A protein surface that mixes charged side chains with exposed nonpolar ones poses a double problem: a binder must cover the greasy parts while compensating any charged group that it strips of water. The target here, a bacterial DUF302 domain-containing protein, offers such a surface, built from helices and adjoining loops.

The target sequence is: MTLATINYGILRNTSLGFDDAVETVTAVLAEEGFGILTQIDVQATLKKKLDVDRPKYLILGACNPNLANNVLNAEPWAGLLLPCNVVVQEIDGGTQIAFMDPEVIQRETHNAAVFDTACDAKERLTRAANSLPE

The starting design, a minibinder of 91 residues, is: GFERLIRKIEKLKKKLDIEDARLAESALWHVKRFYEEYQAGGLKGISAKEVKDFLRMLRRQRRMTKNKEAKRLYQEIIDFFEKLYEEVKAQ

Computed backbone of the complex, before any changes:
């Protein structure tokens, strides 16, 4: 299995349909201790506000409470960079999923005390990404 | 000293892949910050806690990289900052 990354995220393609992909990503995140705190339905929002038609695009605000607490203890303003967003979007032939790279938090804050927690989060999200079906 | 480490990190960073270069850039930022604090206030300008946090970060970065030259450079930085830590604590 090939894990693609961008400089602020980890990308995965799956042949699952959109709704099945949302269900599956939620389950693999839960296995790693991430619950979904927020959802933003971008398709519906842009249709309502701008009357534009776009493919399905959902932002999930995923949070591992222990990791979030550790980050906030070390960097009180890190809430500007939390939660760890996961994007699920419709494409031809399936669904694309992108996990935020938690190392962004350490890079942007320049806070050495955050580094271990950011790495632990990245390891968990990488395992979640690797658990997704093709 | 500080200037020697800074030059070594800058030089090695240019030869590293993107992930290792980002780690090295983060280390470089901290070394420069400590150098500025040292220039401003000597050992009294440096927080022991911040040095300890940085050492923990460096040790993890050393474990993460597969590049042998980077591992050796991280060890050099760690050795320097372990000595600095003991000097800061001794005040």
């Amino acid at each position: 299995m090939t894990l693609a990354t961008i400089n602020y995220g980890i990308l995965r393609n799956t042949s699952l349909g959109f709704d099945d992909a949302v269900e599956t990503v939620t389950a693999v995140l839960a296995e790693e201790g991430f619950g979904i705190l927020t959802q933003i339905d971008v398709q519906a929002t842009l249709k309502k506000k701008l009357d534009v038609d776009r493919p399905k695009y959902l932002i999930l605000g995923a949070c591992n409470p222990n990791l979030a607490n550790n980050v906030l203890n070390a960097e009180p303003w890190a809430g500007l960079l939390l939660p760890c967003n996961v994007v699920v979007q419709e494409i031809d032939g399936g669904t694309q999923i992108a996990f935020m790279d938690p190392e962004v938090i350490q890079r942007e804050t320049h806070n050495a005390a955050v580094f271990d927690t950011a790495c632990d989060a990245k390891e968990r999200l990488t395992r979640a990404a690797n658990s997704l079906p093709e | 000293g500080f200037e020697r480490l800074i030059r070594k990190i800058e030089k090695l960073k240019k030869k590293l892949d993107i992930e290792d270069a980002r780690l090295a850039e983060s280390a470089l930022w901290h070394v420069k910050r400590f150098y500025e604090e040292y220039q401003a206030g000597g050992l009294k300008g440096i927080s022991a806690k911040e040095v300890k946090d940085f050492l923990r970060m460096l040790r993890r970065q050393r474990r993460m990289t597969k590049n042998k030259e980077a591992k050796r450079l991280y060890q050099e930085i760690i050795d320097f900052f372990e000595k600095l830590y003991e000097e800061v604590k001794a005040q």

All structures and outcomes here are computed rather than measured, with each replacement judged by how a predictive model scores the interface.

At the start, the binder's second helix lies against target Asn7, Gln106, His110, Ala112 and Phe115, while its third helix follows the target from Ala112 to Glu123. Each trial alters the best design so far, called the current lead, and is compared with it.

The first trial changes binder Leu23 to Arg, and the variant outperforms the starting design in silico by a wide margin. The leucine, on the second helix, rests against target Phe115. Arginine gives up that contact and forms a salt bridge with target Glu103, although it also comes near the positive Lys122. The new charge pair appears to outweigh both costs, and Arg23 is carried forward.

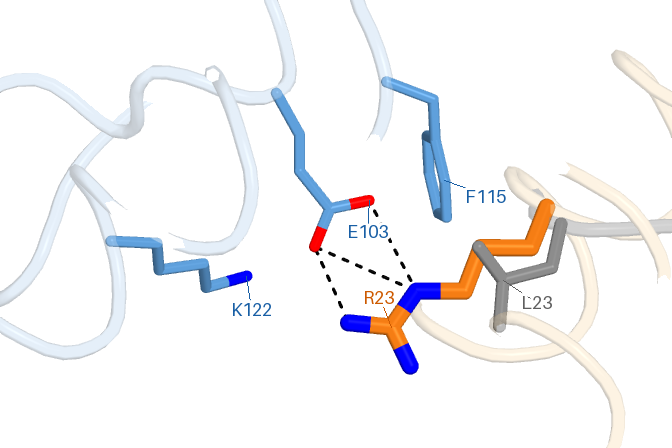
Binder Leu23 to Arg, with the old side chain in gray, the new one in orange, and target Glu103, Phe115 and Lys122 in blue. In every panel, a dashed line is a polar contact in that particular model; a bond that most other predictions lack is treated as absent in the text.

The second trial combines Ile18 to Gln with Gln61 to Met, and the result is superior by the score. On the second helix, Gln18 grazes target Asn7, where isoleucine has no lasting contact. On the third, both versions of residue 61 lie against target Phe115, but flexible, nonpolar methionine is plausibly the better partner for an aromatic ring. Neither replacement can be credited alone, and both enter the current lead.

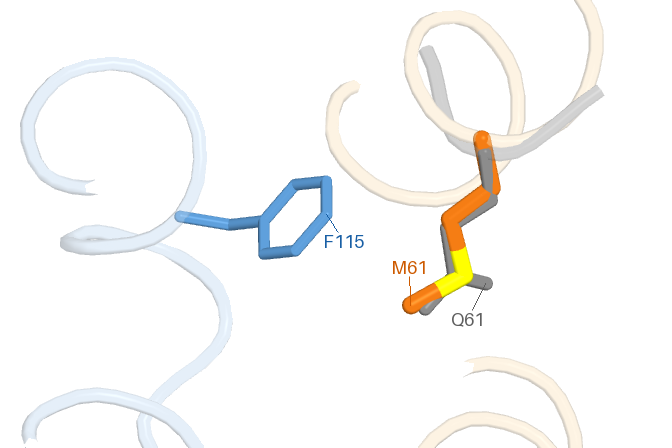
Binder Gln61 to Met, beside target Phe115.

With Phe54 to Tyr and Arg56 to Tyr, both on the third helix, the binder underperforms in silico. Residue 54 only brushes target Ala112 in either form. Arg56, however, leans on target Asp116 and forms a salt bridge with it, whereas Tyr56 finds no stable partner. The lost charge pair is the likelier cause, and neither replacement is kept.

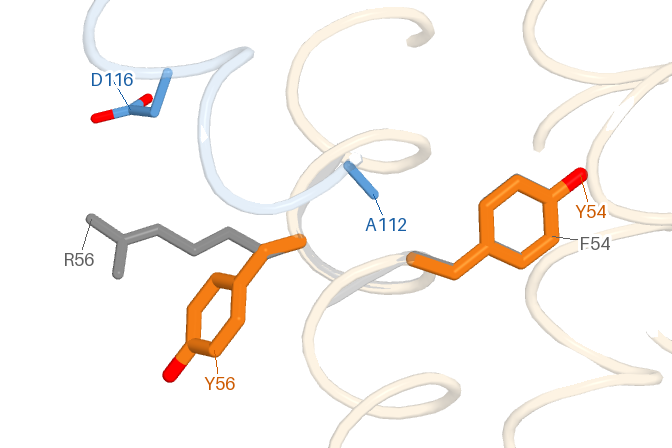
Binder Arg56 to Tyr and Phe54 to Tyr, with target Ala112 and Asp116.

The fourth trial makes three replacements, Glu19 to Ile, Asp53 to Asn and Phe54 to Ile, and is inferior by the score. Isoleucine at 19, on the second helix, cannot keep glutamate's salt bridge to target Lys122. Asn53 holds target Ala113 but lets go of Ala112, which Ile54 still only skims and binder His30 no longer rests on. A new hydrogen bond from binder Gln18 to target Asn7 evidently does not repay these losses, so the current lead stands.

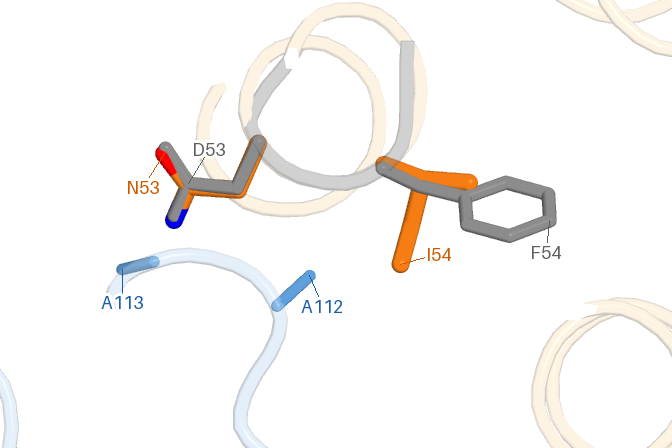
Binder Asp53 to Asn and Phe54 to Ile, with target Ala112 and Ala113.

Next come Arg23 to Leu, Trp29 to Tyr and Arg62 to Lys, which together underperform heavily in silico. Leu23 returns to target Phe115 at the price of the salt bridge to Glu103. Tyrosine, like tryptophan, lies against target His110, and binder residue 62 stays clear of the target. Binder Arg60 gains packing against target Asp116, but the set is rejected. The first trial suggests that losing Arg23 explains much of the decline.

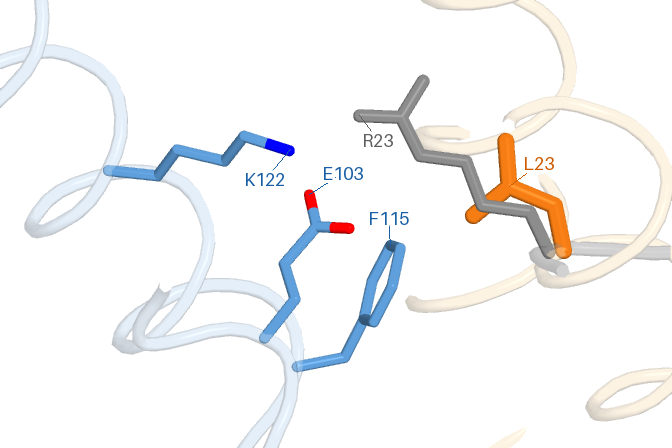
Binder Arg23 to Leu, with target Glu103, Phe115 and Lys122.

The sixth trial pairs Arg23 to Lys with Trp29 to Asn and proves far inferior by the score. Lysine preserves the salt bridge to target Glu103, but the small asparagine scarcely reaches target His110, against which the broad indole ring had rested. New contacts from binder His30 to target Gln106 and from binder Arg60 to target Asp116 do not rescue the variant, which is dropped. Lost ring packing is a reasonable explanation, although lysine may also be an imperfect substitute for arginine.

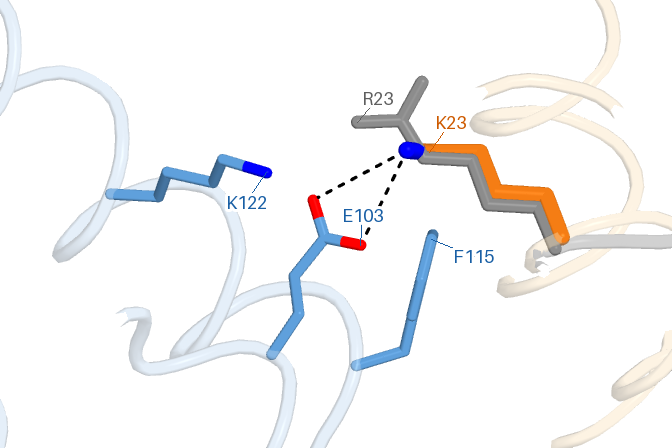
Binder Arg23 to Lys, with target Glu103, Phe115 and Lys122.

Changing Gln18 to Asp, Glu19 to Leu and Met64 to Tyr gives a binder that greatly underperforms the current lead in silico. The light touch of residue 18 on target Asn7 disappears, as does the salt bridge from residue 19 to target Lys122. On the third helix, Met64 covers target Phe115 and Cys119; tyrosine keeps Cys119 and hydrogen bonds to Glu123 but leaves the phenylalanine. Binder His30 also loses target Ala112, while binder Arg60 settles against target Asp116. The blame cannot be apportioned, and all three replacements are discarded.

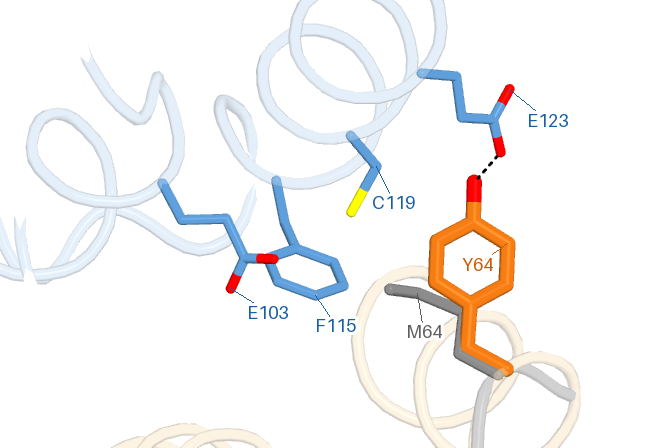
Binder Met64 to Tyr, with target Glu103, Phe115, Cys119 and Glu123.

The eighth trial, Arg4 to Ser with Lys66 to Ser and Asn67 to Asp, comes out about level by the score. Position 4 lies on the binder's first helix and the other two in a loop, and none engages the target steadily before or after. That probably explains why the shift in charge matters so little. The current lead is retained.

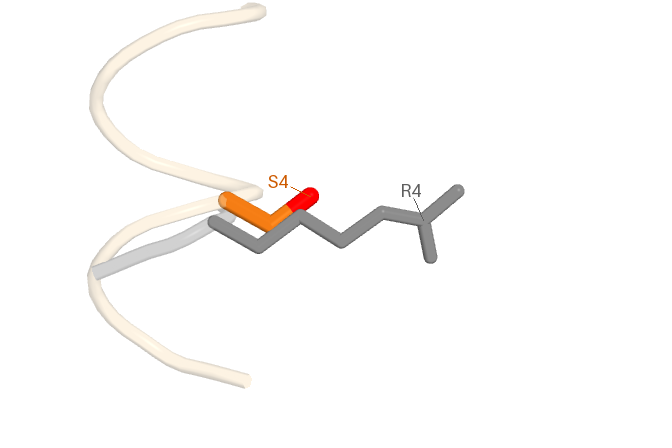
Binder Arg4 to Ser, with no target residue near enough to be drawn.

The single replacement Met61 to Ala underperforms in silico. Alanine still touches target Phe115, but a methyl group offers the ring much less surface than methionine does, which probably loosens the packing. Binder Arg22 also comes near the like charge of target Lys122. Met61 stays.

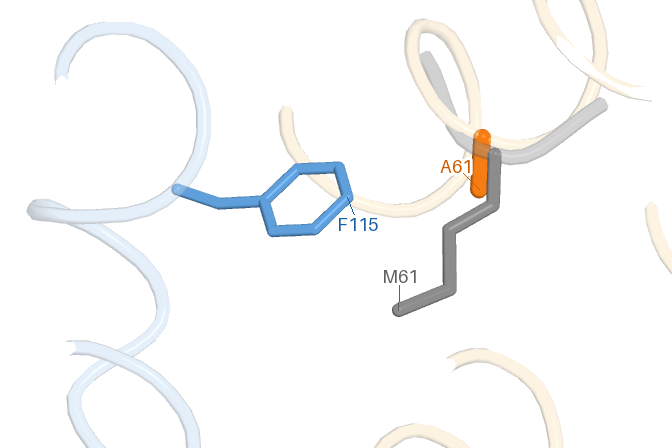
Binder Met61 to Ala, beside target Phe115.

In the tenth trial, Glu19 to Trp is inferior by the score. Glutamate sits near the like charge of target Glu103 but pairs with Lys122, whereas tryptophan lies against target Asp101 instead. The salt bridge seems worth more than the added bulk and the relief from repulsion, a reading consistent with the earlier variants carrying isoleucine or leucine here. Glu19 is kept.

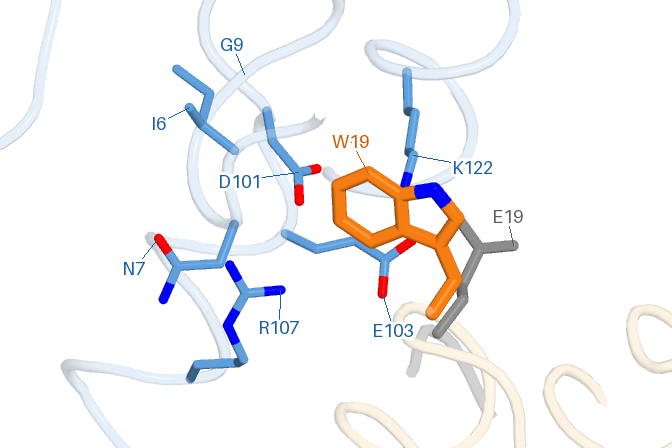
Binder Glu19 to Trp, amid target residues including Asp101, Glu103 and Lys122.

Arg56 to Tyr together with Met61 to Trp leaves the design far inferior by the score. In the current lead these positions supply a salt bridge to target Asp116 and packing on target Phe115. The variant cannot be placed reliably on the target, so its contacts are unknown. Tryptophan may be too bulky for the space, compounding the loss of charge, but this is conjecture. Neither replacement is adopted.

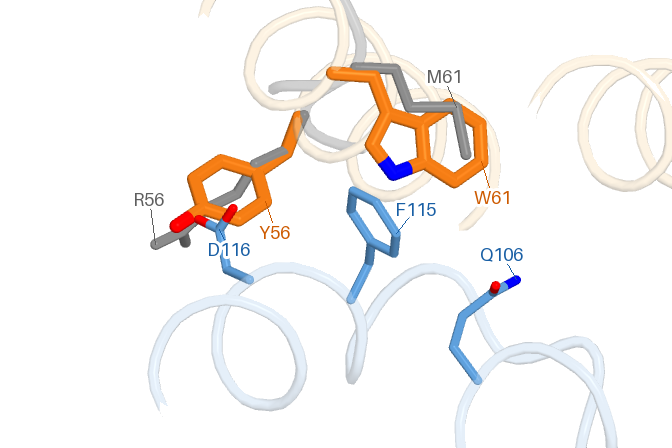
Binder Arg56 to Tyr and Met61 to Trp, laid onto the earlier design's pose, with target Gln106, Phe115 and Asp116.

The twelfth trial introduces Ser26 to His, Met57 to Lys and Arg60 to Lys, and underperforms severely in silico. Beforehand, Ser26 hydrogen bonds to target Gln106, and Met57 nestles among target Gln106, Ala112 and Phe115. Arg60 lies across target Phe115 and Cys119, hydrogen bonds to the backbone of Asp116, and pairs with Asp116, Asp120 and Glu123. No trustworthy arrangement emerges for the variant, which is set aside. A charge in methionine's largely nonpolar niche could be costly, as could losing arginine's branched guanidinium group, but no single cause is established.

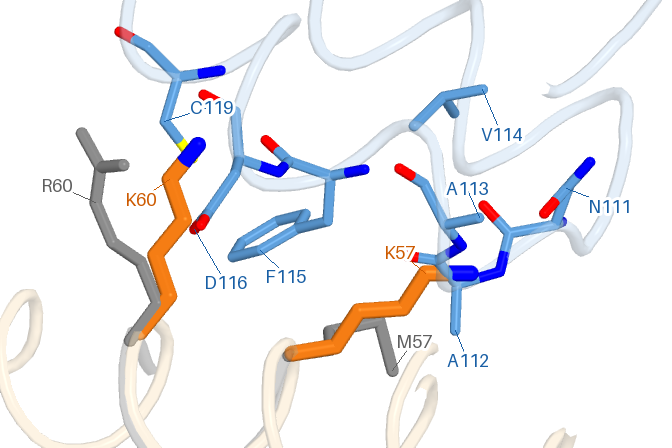
Binder Arg60 to Lys and Met57 to Lys, laid onto the earlier design's pose, with target residues including Ala112, Phe115, Asp116 and Cys119.

A variant bearing Arg23 to Lys and Trp29 to Lys is much inferior by the score. Lys23 again pairs with target Glu103, while Lys29 makes only glancing contact with target His110. Binder Arg33 gains a hydrogen bond to that histidine's backbone, apparently too little to compensate. The pattern echoes the sixth trial and leaves the same ambiguity between the two positions. The current lead is unchanged.

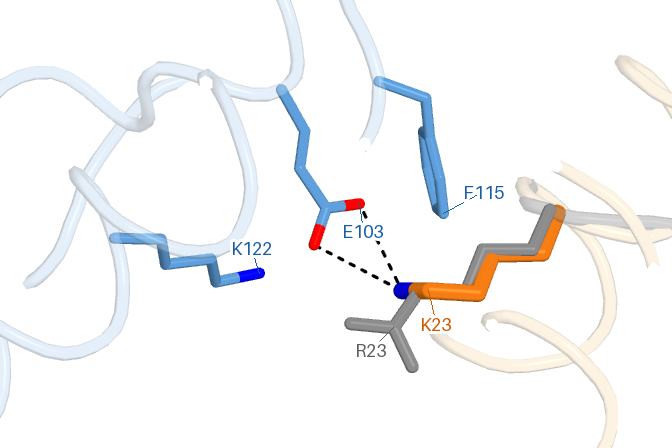
Binder Arg23 to Lys, near target Glu103, Phe115 and Lys122.

The fourteenth trial changes only Asp53 to Phe, and it underperforms in silico. Both side chains sit against target Ala112 and Ala113, so the ring gains no new partner, and binder His30 loses its contact with Ala112. The larger residue may disturb its neighbor on the second helix, though the Asn53 variant loses that contact too, so size need not be the whole explanation. Asp53 remains.

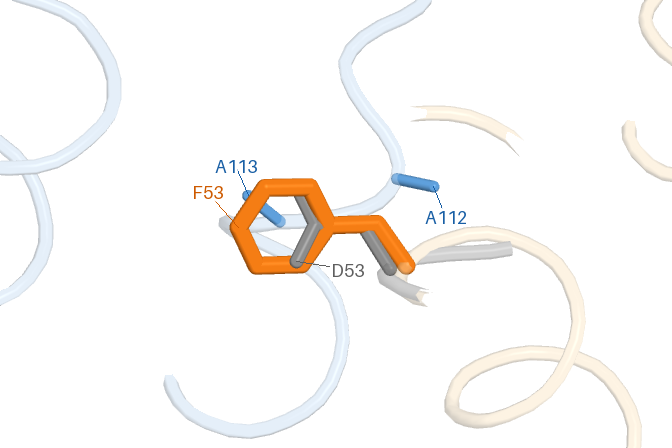
Binder Asp53 to Phe, with target Ala112 and Ala113.

Gln18 to Ile, Arg23 to Leu and Trp29 to Tyr together prove greatly inferior by the score. Ile18 loses the faint contact with target Asn7, Leu23 trades target Glu103 for Phe115, and Tyr29 stays against target His110. Binder Glu19 is no longer close to the like charge of target Glu103, yet the design suffers, most plausibly from the missing Arg23 salt bridge. None of these is carried forward.

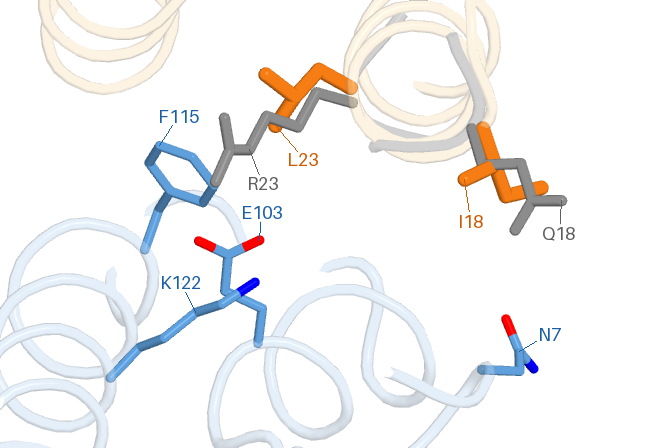
Binder Arg23 to Leu and Gln18 to Ile, with target Asn7, Glu103, Phe115 and Lys122.

The sixteenth trial brings Lys14 to Pro, Ser26 to Glu and His30 to Phe, and it outperforms the current lead in silico. Serine hydrogen bonds to target Gln106; the longer glutamate keeps that bond, lies along the glutamine and also bonds to target His110. Phe30 spreads over target His110, Asn111 and Ala112, where histidine meets only Ala112. Binder Trp29 gains a hydrogen bond to target His110 and binder Arg60 gains packing on target Asp116, while binder Met57 leaves target Gln106. Residue 14, on the first helix, makes no steady target contact in either form. Fuller coverage of the target loop probably explains the gain, although no replacement is isolated, and all three are kept.

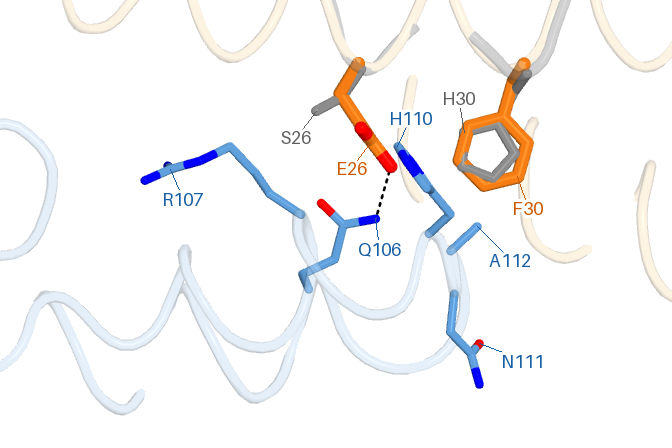
Binder His30 to Phe and Ser26 to Glu, with target Gln106, Arg107, His110, Asn111 and Ala112.

With Arg22 to Lys, the design roughly matches the current lead in silico. The arginine, on the second helix, lies against target Asn7 and Arg107 and hydrogen bonds to Asn7. Lysine remains beside the like charge of Arg107, bonds to the backbone of Asn7 and adds a salt bridge to target Asp101. The exchanges appear to cancel, and Arg22 stays.

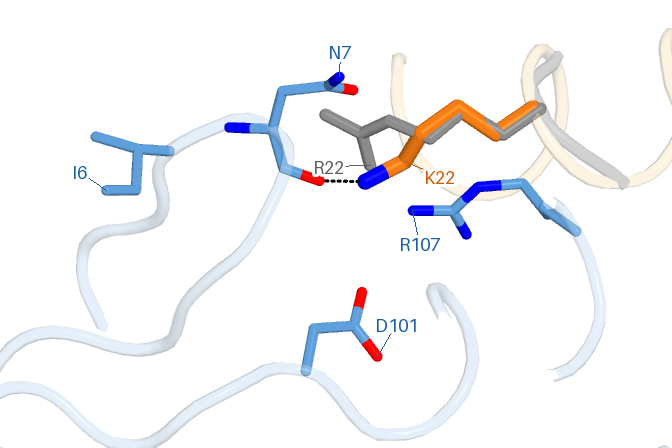
Binder Arg22 to Lys, with target Ile6, Asn7, Asp101 and Arg107.

The best design overall is therefore that of the sixteenth trial, carrying Lys14 to Pro, Ile18 to Gln, Leu23 to Arg, Ser26 to Glu, His30 to Phe and Gln61 to Met. It is far superior to the start by the score, and its interface is predicted with confidence.

Its sequence is: GFERLIRKIEKLKPKLDQEDARRAEEALWFVKRFYEEYQAGGLKGISAKEVKDFLRMLRRMRRMTKNKEAKRLYQEIIDFFEKLYEEVKAQ

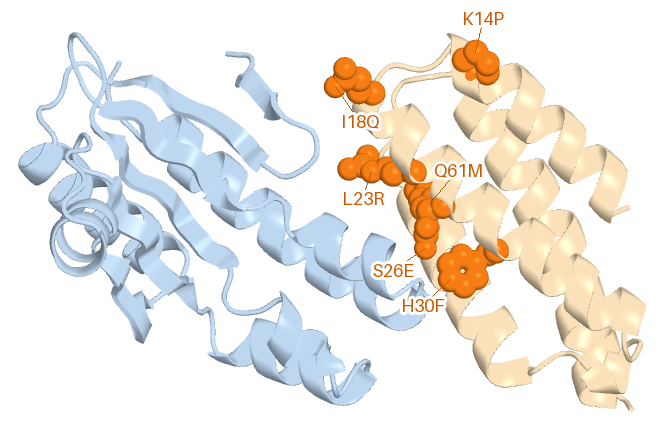
The whole final complex, with the target in pale blue, the binder in pale orange and the side chains that differ from the start as orange spheres.

For this target, the predictions favor a nonpolar center bordered by matched charges. Methionines at binder positions 57, 61 and 64 cover target Phe115 and its neighbors. Arginine at 23, the clearest single gain, pairs with target Glu103, and glutamate at 19 pairs with target Lys122. Arginines at 56 and 60 face the target's acidic stretch of Asp116, Asp120 and Glu123. Around target His110, the favored combination is glutamate at 26, tryptophan at 29 and phenylalanine at 30, although the evidence for these, as for positions 56, 57, 60 and 64, comes from grouped replacements. Position 22 accepts arginine or lysine.

The predictions argue against nonpolar residues at 19 or 23, alanine at 61 and phenylalanine at 53. Less certainly, they disfavor removing the ring at 29, the positive charge at 56 or the guanidinium group at 60, and placing a lysine or a bulky aromatic where the methionines meet target Phe115.